Side-chain replacements in a minibinder modelled against a GTP pyrophosphokinase

The surface covered by the binder lay on a GTP pyrophosphokinase from Eubacteriales and consisted mostly of helices, bordered by short stretches of strand and loop. All structures and outcomes described here came from computation, and no affinity was measured.

Target sequence: MSEIDKEYYGQYWSIIKKIEKMVLDYLESILESLSTDEEHALAEHVRSRIKRSESLIEKLERKGLTTDVNSAIKNITDVVGVRVCTHFVGDVYTIFDALKESERWEIVKVKDYISMPKENGYRSLHVILSIPITEDLIDDGFSGDRIEDVKVEIQLRTIAMDSWASLEHQMKYKKDINNTELIISELKRCADEMASTDLTMQAIREMIV

Starting binder, 72 residues: SLEFEFKFKGSDFFRPEFFDALKDIFKKLLEAFKEVMDDETLKDLKEFFDKQLKNYENFTFYSIKPFYDEDN

The starting binder had no reliably modelled position on the target and served as the first lead. Each trial applied several replacements to the current lead and was compared with it. Replacements always refer to the binder, and the residues they contact belong to the target.

Trial 1 introduced Phe4→Tyr/Phe8→Leu/Phe13→Leu/Phe14→Val, for which weaker binding was computed. These replacements near the start of the binder's first helix added one hydroxyl and exchanged three aromatic rings for aliphatic groups. Neither design had a dependable placement, so contacts could not explain the decline. The starting sequence remained the current lead.

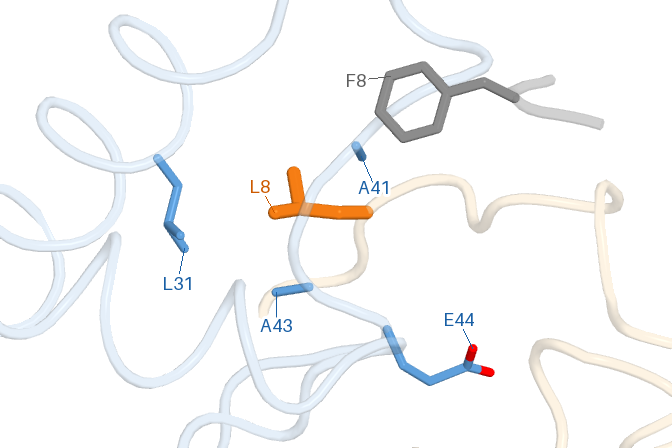
Phe8→Leu near target Leu31, Ala41, Ala43 and Glu44, with the earlier binder laid onto the new pose, the old side chain in gray, the new one in orange and target residues in blue. In every panel, a dashed line is a polar contact in that particular model; the description keeps to bonds found in a majority of the models.

Trial 2 made Arg15→Phe/Phe18→Tyr, which, per the model, probably boosted affinity greatly. The binder now took up a defined position. Tyr18, in the first helix, lay against target Ile159, Thr197 and Met201 and formed hydrogen bonds to Asp198 and the backbone of Ala160. Tyrosine appeared to suit this site by offering a ring to the nonpolar groups and a hydroxyl to the polar ones. Phe15 made no consistent contact, although its contribution could not be separated from that of Tyr18. Both replacements were carried forward.

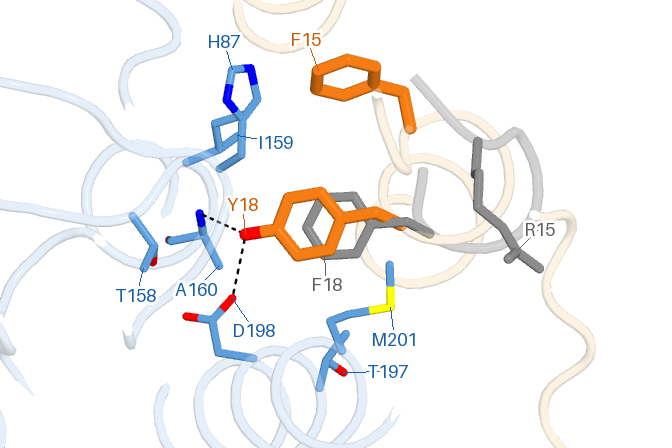
Phe18→Tyr and Arg15→Phe with target His87, Thr158, Ile159, Ala160, Thr197, Asp198 and Met201.

Trial 3 tested Lys28→Leu/Tyr56→Ile, and in simulations of the complex this variant was predicted to bind far less favorably than the current lead. Lys28 had only grazed target Arg189 and Glu193. Tyr56, in the second helix, had rested on target His45, Cys85 and Ile159 and hydrogen-bonded to Asp162. The variant could not be placed with confidence and was dropped. Isoleucine lacks both the ring and the hydroxyl, making position 56 the likelier cause, though the lost charge at position 28 may also have mattered.

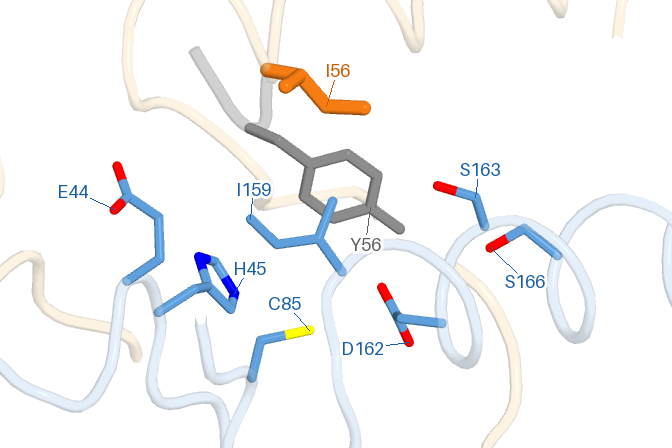
Tyr56→Ile with target Glu44, His45, Cys85, Ile159, Asp162, Ser163 and Ser166.

Trial 4 introduced Leu22→Val/Phe33→Ile, and the predicted affinity was seemingly about the same as that of the current lead. Leu22 had contacted target Ala160, whereas Val22 contacted Met194. Phe33 had spanned target Met171, Ile183, Glu186 and Leu187, of which Ile33 retained only Ile183 and Glu186. The binder shifted, and its Met37 left target Met171, but Tyr18 gained packing on Ala160 and Phe26 on Trp164. This rearrangement may have compensated for the smaller hydrophobic side chains. The current lead was kept.

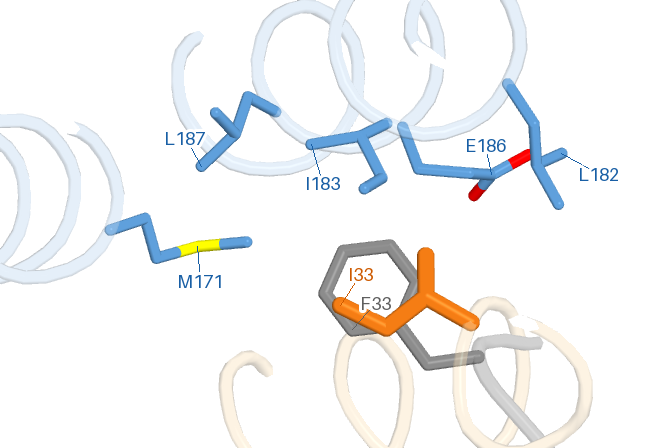
Phe33→Ile with target Met171, Leu182, Ile183, Glu186 and Leu187.

Trial 5 made Gly10→His/Leu22→Asp, and modelled binding worsened sharply. Gly10 had merely brushed target Glu38, while Leu22 had sat against Ala160. No reliable complex emerged. Valine had been tolerated at position 22, so the cost of burying a charged carboxylate in a largely nonpolar site was a plausible explanation, although His10 could have contributed. Neither replacement was retained.

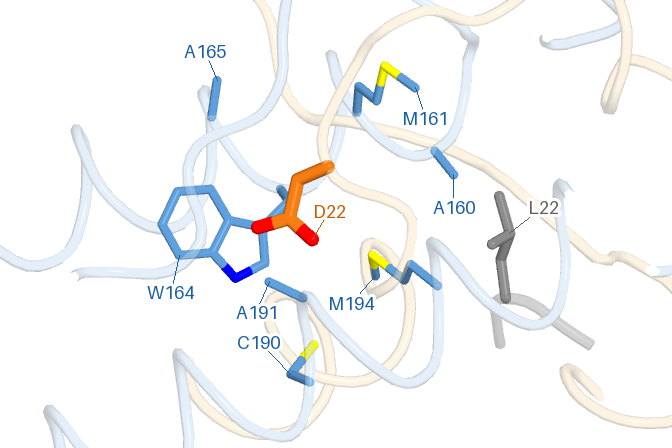
Leu22→Asp laid onto the earlier design's pose, with target Ala160, Met161, Trp164, Ala165, Cys190, Ala191 and Met194.

Trial 6 tested Glu3→Arg/Lys7→Ile/Ser11→Tyr/Glu17→Trp, a set predicted to be beneficial for binding relative to the current lead. Positions 3 and 7 had no lasting contact before or after. Ser11 had scarcely reached target Glu39, but Tyr11 packed against His40 and Phe88. Glu17 had lacked a stable partner, whereas Trp17 covered target Thr197, Thr200 and Met201, whose methyl groups and thioether suit a broad ring. As the binder shifted, its Phe14 met target Ile208 and its Thr60 backbone hydrogen-bonded to target Glu44. The added aromatic packing probably accounted for the gain, and the variant became the current lead with all four replacements.

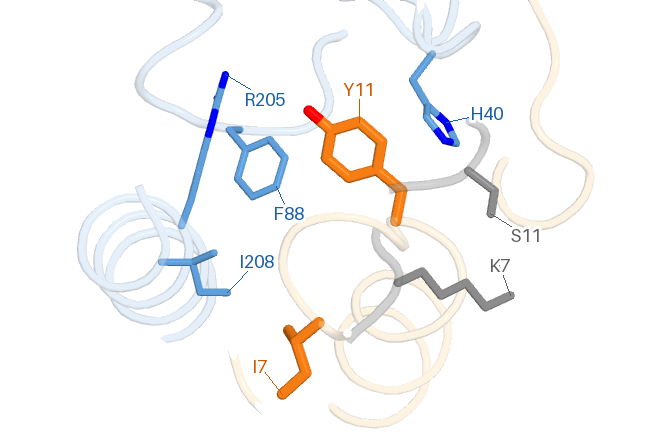
Ser11→Tyr and Lys7→Ile with target His40, Phe88, Arg205 and Ile208, the earlier binder being laid onto the new pose.

Trial 7 introduced Leu29→Tyr/Phe33→Asn/Leu45→Val/Ser63→Val, for which much weaker binding was computed. Leu29 had packed against target Glu186, Leu187 and Cys190, Phe33 against Met171, Ile183 and Glu186, and Leu45 against Met171. Ser63 had no regular partner. The variant lost its defined placement and was discarded. Three hydrophobic contacts had been disturbed at once, by a bulkier, a polar and a shorter side chain respectively, so no single one could be held responsible.

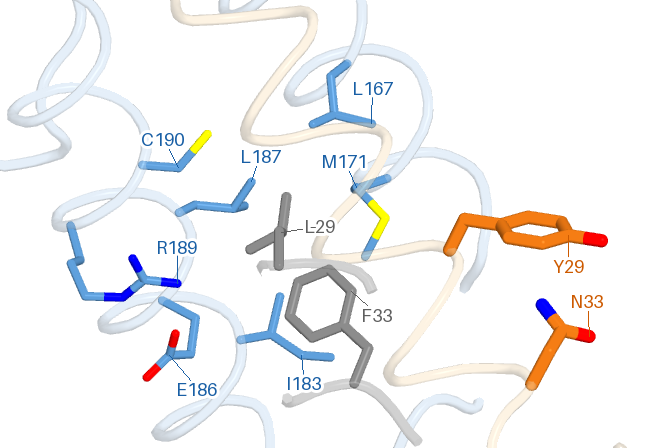
Leu29→Tyr and Phe33→Asn laid onto the earlier design's pose, with target Leu167, Met171, Ile183, Glu186, Leu187, Arg189 and Cys190.

Trial 8 made Leu22→Phe/Phe48→Ile, which the model indicated probably lowered affinity by a wide margin. Leu22 had fitted against target Ala160 and Met194, and Phe48, in the second helix, had lain over Ser166 and Gln170. The variant had no trustworthy pose. A ring may have been too large at position 22, consistent with the earlier tolerance of valine, while isoleucine may have covered too little surface at position 48. The current lead stood.

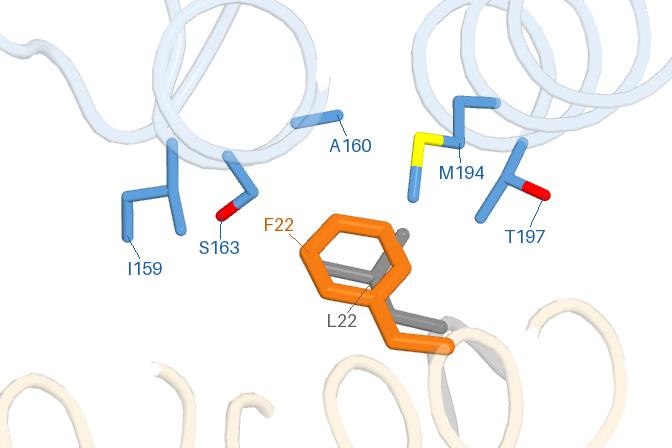
Leu22→Phe with target Ile159, Ala160, Ser163, Met194 and Thr197.

Trial 9 tested Phe15→Thr/Gln52→Tyr/Pro66→Tyr/Phe67→Asp, and the variant was predicted to bind less favorably than the current lead. Phe15 had by now come to rest on target His87, whereas Thr15 only skimmed Met201. Asp67 lost the packing that Phe67 had made on target Arg47, and position 66 remained without a steady partner. Tyr52 kept the hydrogen bond of Gln52 to target Ser166, added one to Asp162, and packed on both residues and Ser163. Elsewhere, binder Phe8 reached target His40 and binder Asp71 paired with target Lys51, while the Thr60 bond to target Glu44 disappeared. The loss of two aromatic contacts and that bond may have outweighed the gains, and the set was not adopted.

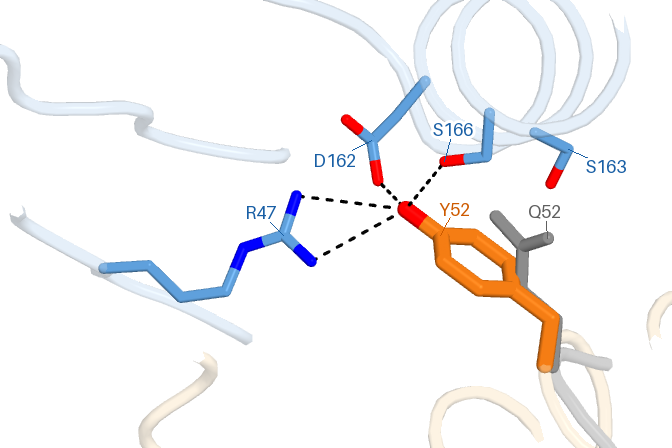
Gln52→Tyr with target Arg47, Asp162, Ser163 and Ser166.

Trial 10 introduced Phe26→Ile/Phe33→Tyr/Leu45→Phe/Phe48→Leu, and the modelled affinity appeared lower than that of the current lead. Tyr33 preserved the packing of Phe33 and added a hydrogen bond to the backbone of target Ile183. Phe45 extended the contact of Leu45 with target Met171 to Leu167, Gln170 and Lys174. However, position 26 traded target Leu167 for Met194, and Leu48 kept Gln170 but lost Ser166. Binder Val36 also left target Ile183, and the Thr60 bond to target Glu44 was lost. Redistributing bulk across the two helices may have impaired their joint fit despite the added contacts. The current lead was unchanged.

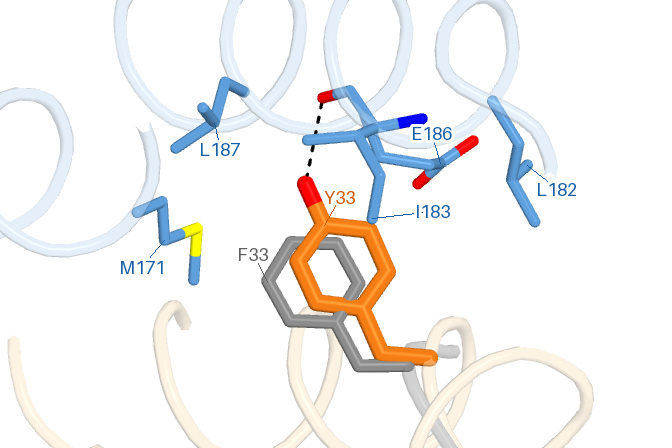
Phe33→Tyr with target Met171, Leu182, Ile183, Glu186 and Leu187.

Trial 11 made Tyr18→Phe/Asp69→Glu, and predicted binding worsened. Phe18 still packed on target Ile159, Thr197 and Met201, and also on Ala160, but without a hydroxyl it lost the hydrogen bonds to Asp198 and the Ala160 backbone. In a binder loop, the longer Glu69 did not maintain the salt bridge from Asp69 to target Arg83. The pose shifted, bringing binder Phe59 onto target His45 and taking binder Thr41 off target Lys174. The result agreed with trial 2 in suggesting a role for the Tyr18 hydroxyl, though the lost salt bridge prevented a clean attribution. Both replacements were set aside.

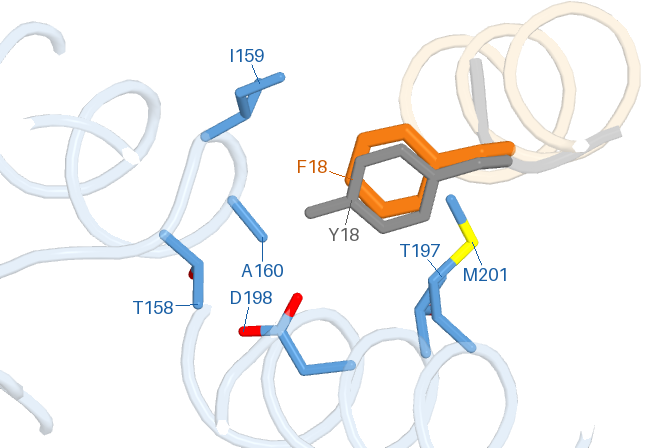
Tyr18→Phe with target Thr158, Ile159, Ala160, Thr197, Asp198 and Met201.

Trial 12 tested Gly10→Leu/Ile25→Ser, which by the model was likely beneficial for binding. Gly10 had made no persistent contact, whereas Leu10 packed against target Phe88. Leucine also generally favors a helix more than glycine does. Ile25 had contacted target Cys190, Glu193 and Met194. Ser25 gave up Cys190 but kept the other two and hydrogen-bonded to Glu193, so a small hydroxyl group seemed to suit this charged neighbor. With a shift in pose, binder Thr41 moved from target Lys174 to Ile177 and binder Phe59 reached His45, while Tyr11 left target His40 and Val36 left Asn179. Either replacement could have driven the gain, and both entered the current lead.

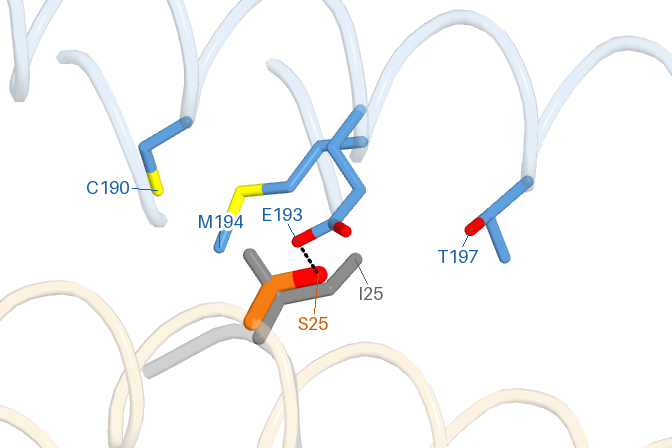
Ile25→Ser with target Cys190, Glu193, Met194 and Thr197.

Trial 13 introduced Val36→Asp/Leu45→Gly, for which far weaker binding was computed. Val36 had packed against target Leu182 and Ile183, and Leu45 against Leu167 and Met171. The variant could not be positioned reliably and was dropped. Aspartate presumably set a charge against nonpolar side chains, while glycine removed the packing group and may have loosened the second helix.

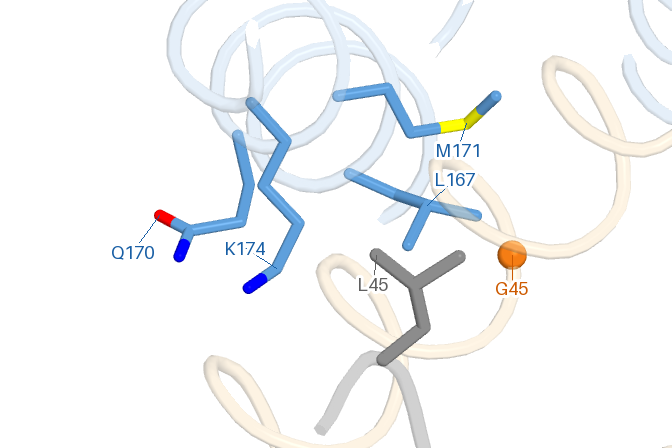
Leu45→Gly laid onto the earlier design's pose, with target Leu167, Gln170, Met171 and Lys174.

Trial 14 made Phe6→Tyr/Phe15→His/Tyr18→Gln/Leu29→Ile, which, per the model, probably reduced affinity greatly. Phe6 had contacted target Ile208, Phe15 had lain on His87, Phe88 and Met201, and Leu29 on Glu186, Leu187 and Cys190. Tyr18 had supplied its ring packing and its bonds to target Ala160 and Asp198. No credible placement remained. Glutamine can form hydrogen bonds but lacks the ring, positions 6 and 15 became more polar, and isoleucine branches closer to the backbone than leucine. Any of these could have contributed, and none was kept.

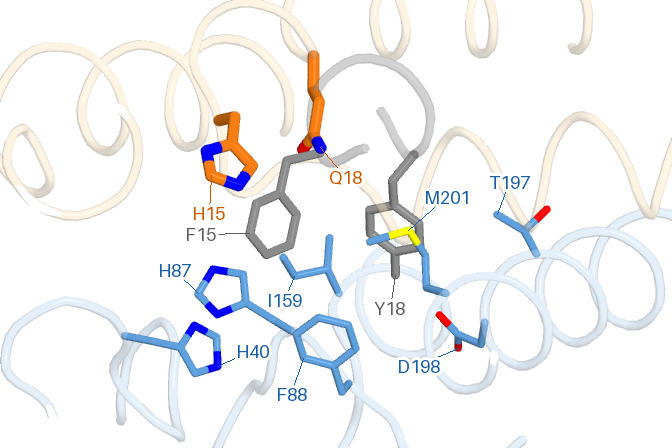
Tyr18→Gln and Phe15→His laid onto the earlier design's pose, with target His40, His87, Phe88, Ile159, Thr197, Asp198 and Met201.

Trial 15 tested Ala21→Gly/Ala32→Phe, and from simulations the variant was expected to bind much less favorably than the current lead. Gly21 lost the marginal contact of Ala21 with target Thr197, while Phe32 added target Leu182 to the Glu186 contact of Ala32. The binder shifted, so that its Phe4, Phe8 and Leu10 reached target Thr36, His40 and Arg205 respectively, while its Val36 left Leu182 and its Phe59 left His45. These contacts did not explain so large a decline. Glycine may have weakened the first helix, or the new ring may have displaced it. The variant was not carried forward.

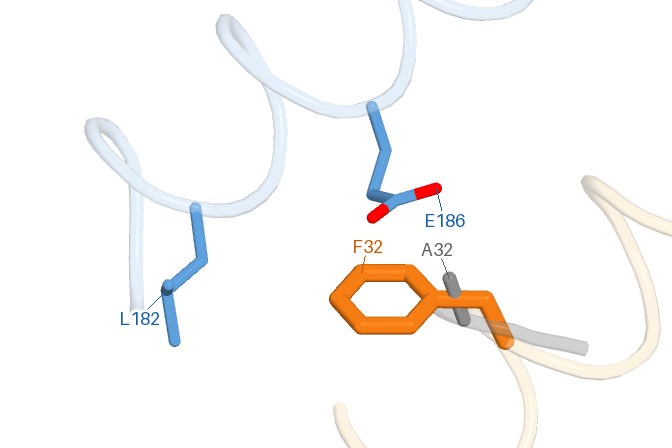
Ala32→Phe with target Leu182 and Glu186.

The best design overall was that of trial 12, which had a confidently modelled interface and was predicted to bind far better than the start. It carried Glu3→Arg/Lys7→Ile/Gly10→Leu/Ser11→Tyr/Arg15→Phe/Glu17→Trp/Phe18→Tyr/Ile25→Ser.

Final binder: SLRFEFIFKLYDFFFPWYFDALKDSFKKLLEAFKEVMDDETLKDLKEFFDKQLKNYENFTFYSIKPFYDEDN

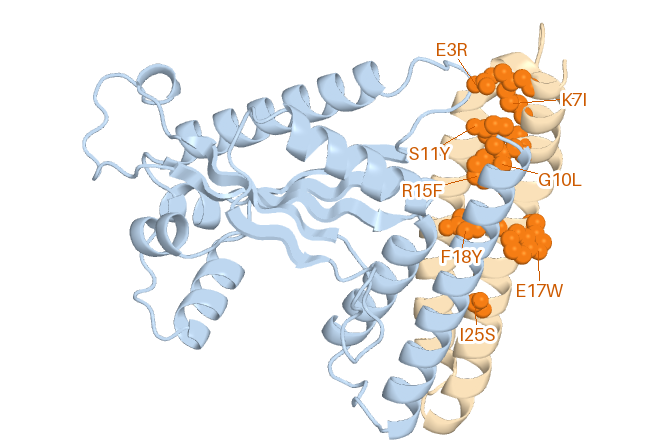
The whole final complex, with the target in pale blue, the binder in pale orange and the side chains that differ from the start as orange spheres.

Taken together, the predictions favored a long hydrophobic helical face with a few well-placed polar groups, although no replacement was tested alone. Around target Phe88, Met201 and Ile208, they favored large nonpolar side chains at binder positions 6, 10, 14, 15 and 17. At position 18 they favored tyrosine, with its ring on target Ile159, Thr197 and Met201 and hydrogen bonds to Asp198 and the Ala160 backbone. Position 22 appeared to need a modest aliphatic group against target Ala160 and Met194. The target patch formed by Leu167, Met171, Leu182, Ile183 and Leu187 was best served by binder Phe26, Leu29, Phe33, Val36 and Leu45, with Phe48 beside it. In the preferred design, binder Ser25 and Lys28 engaged target Glu193, Asp44 paired with target Lys174, and Gln52, Tyr56 and Thr60 hydrogen-bonded to target Ser166, Asp162 and His87 respectively.

The predictions disfavored variants that placed charged or polar groups at binder positions 22, 33 or 36, removed the ring at 15, 18, 48 or 56, added bulk at 22, 29 or 32, or introduced glycine into either helix. Extra contacts at one position were not enough for a predicted gain when established packing was lost elsewhere.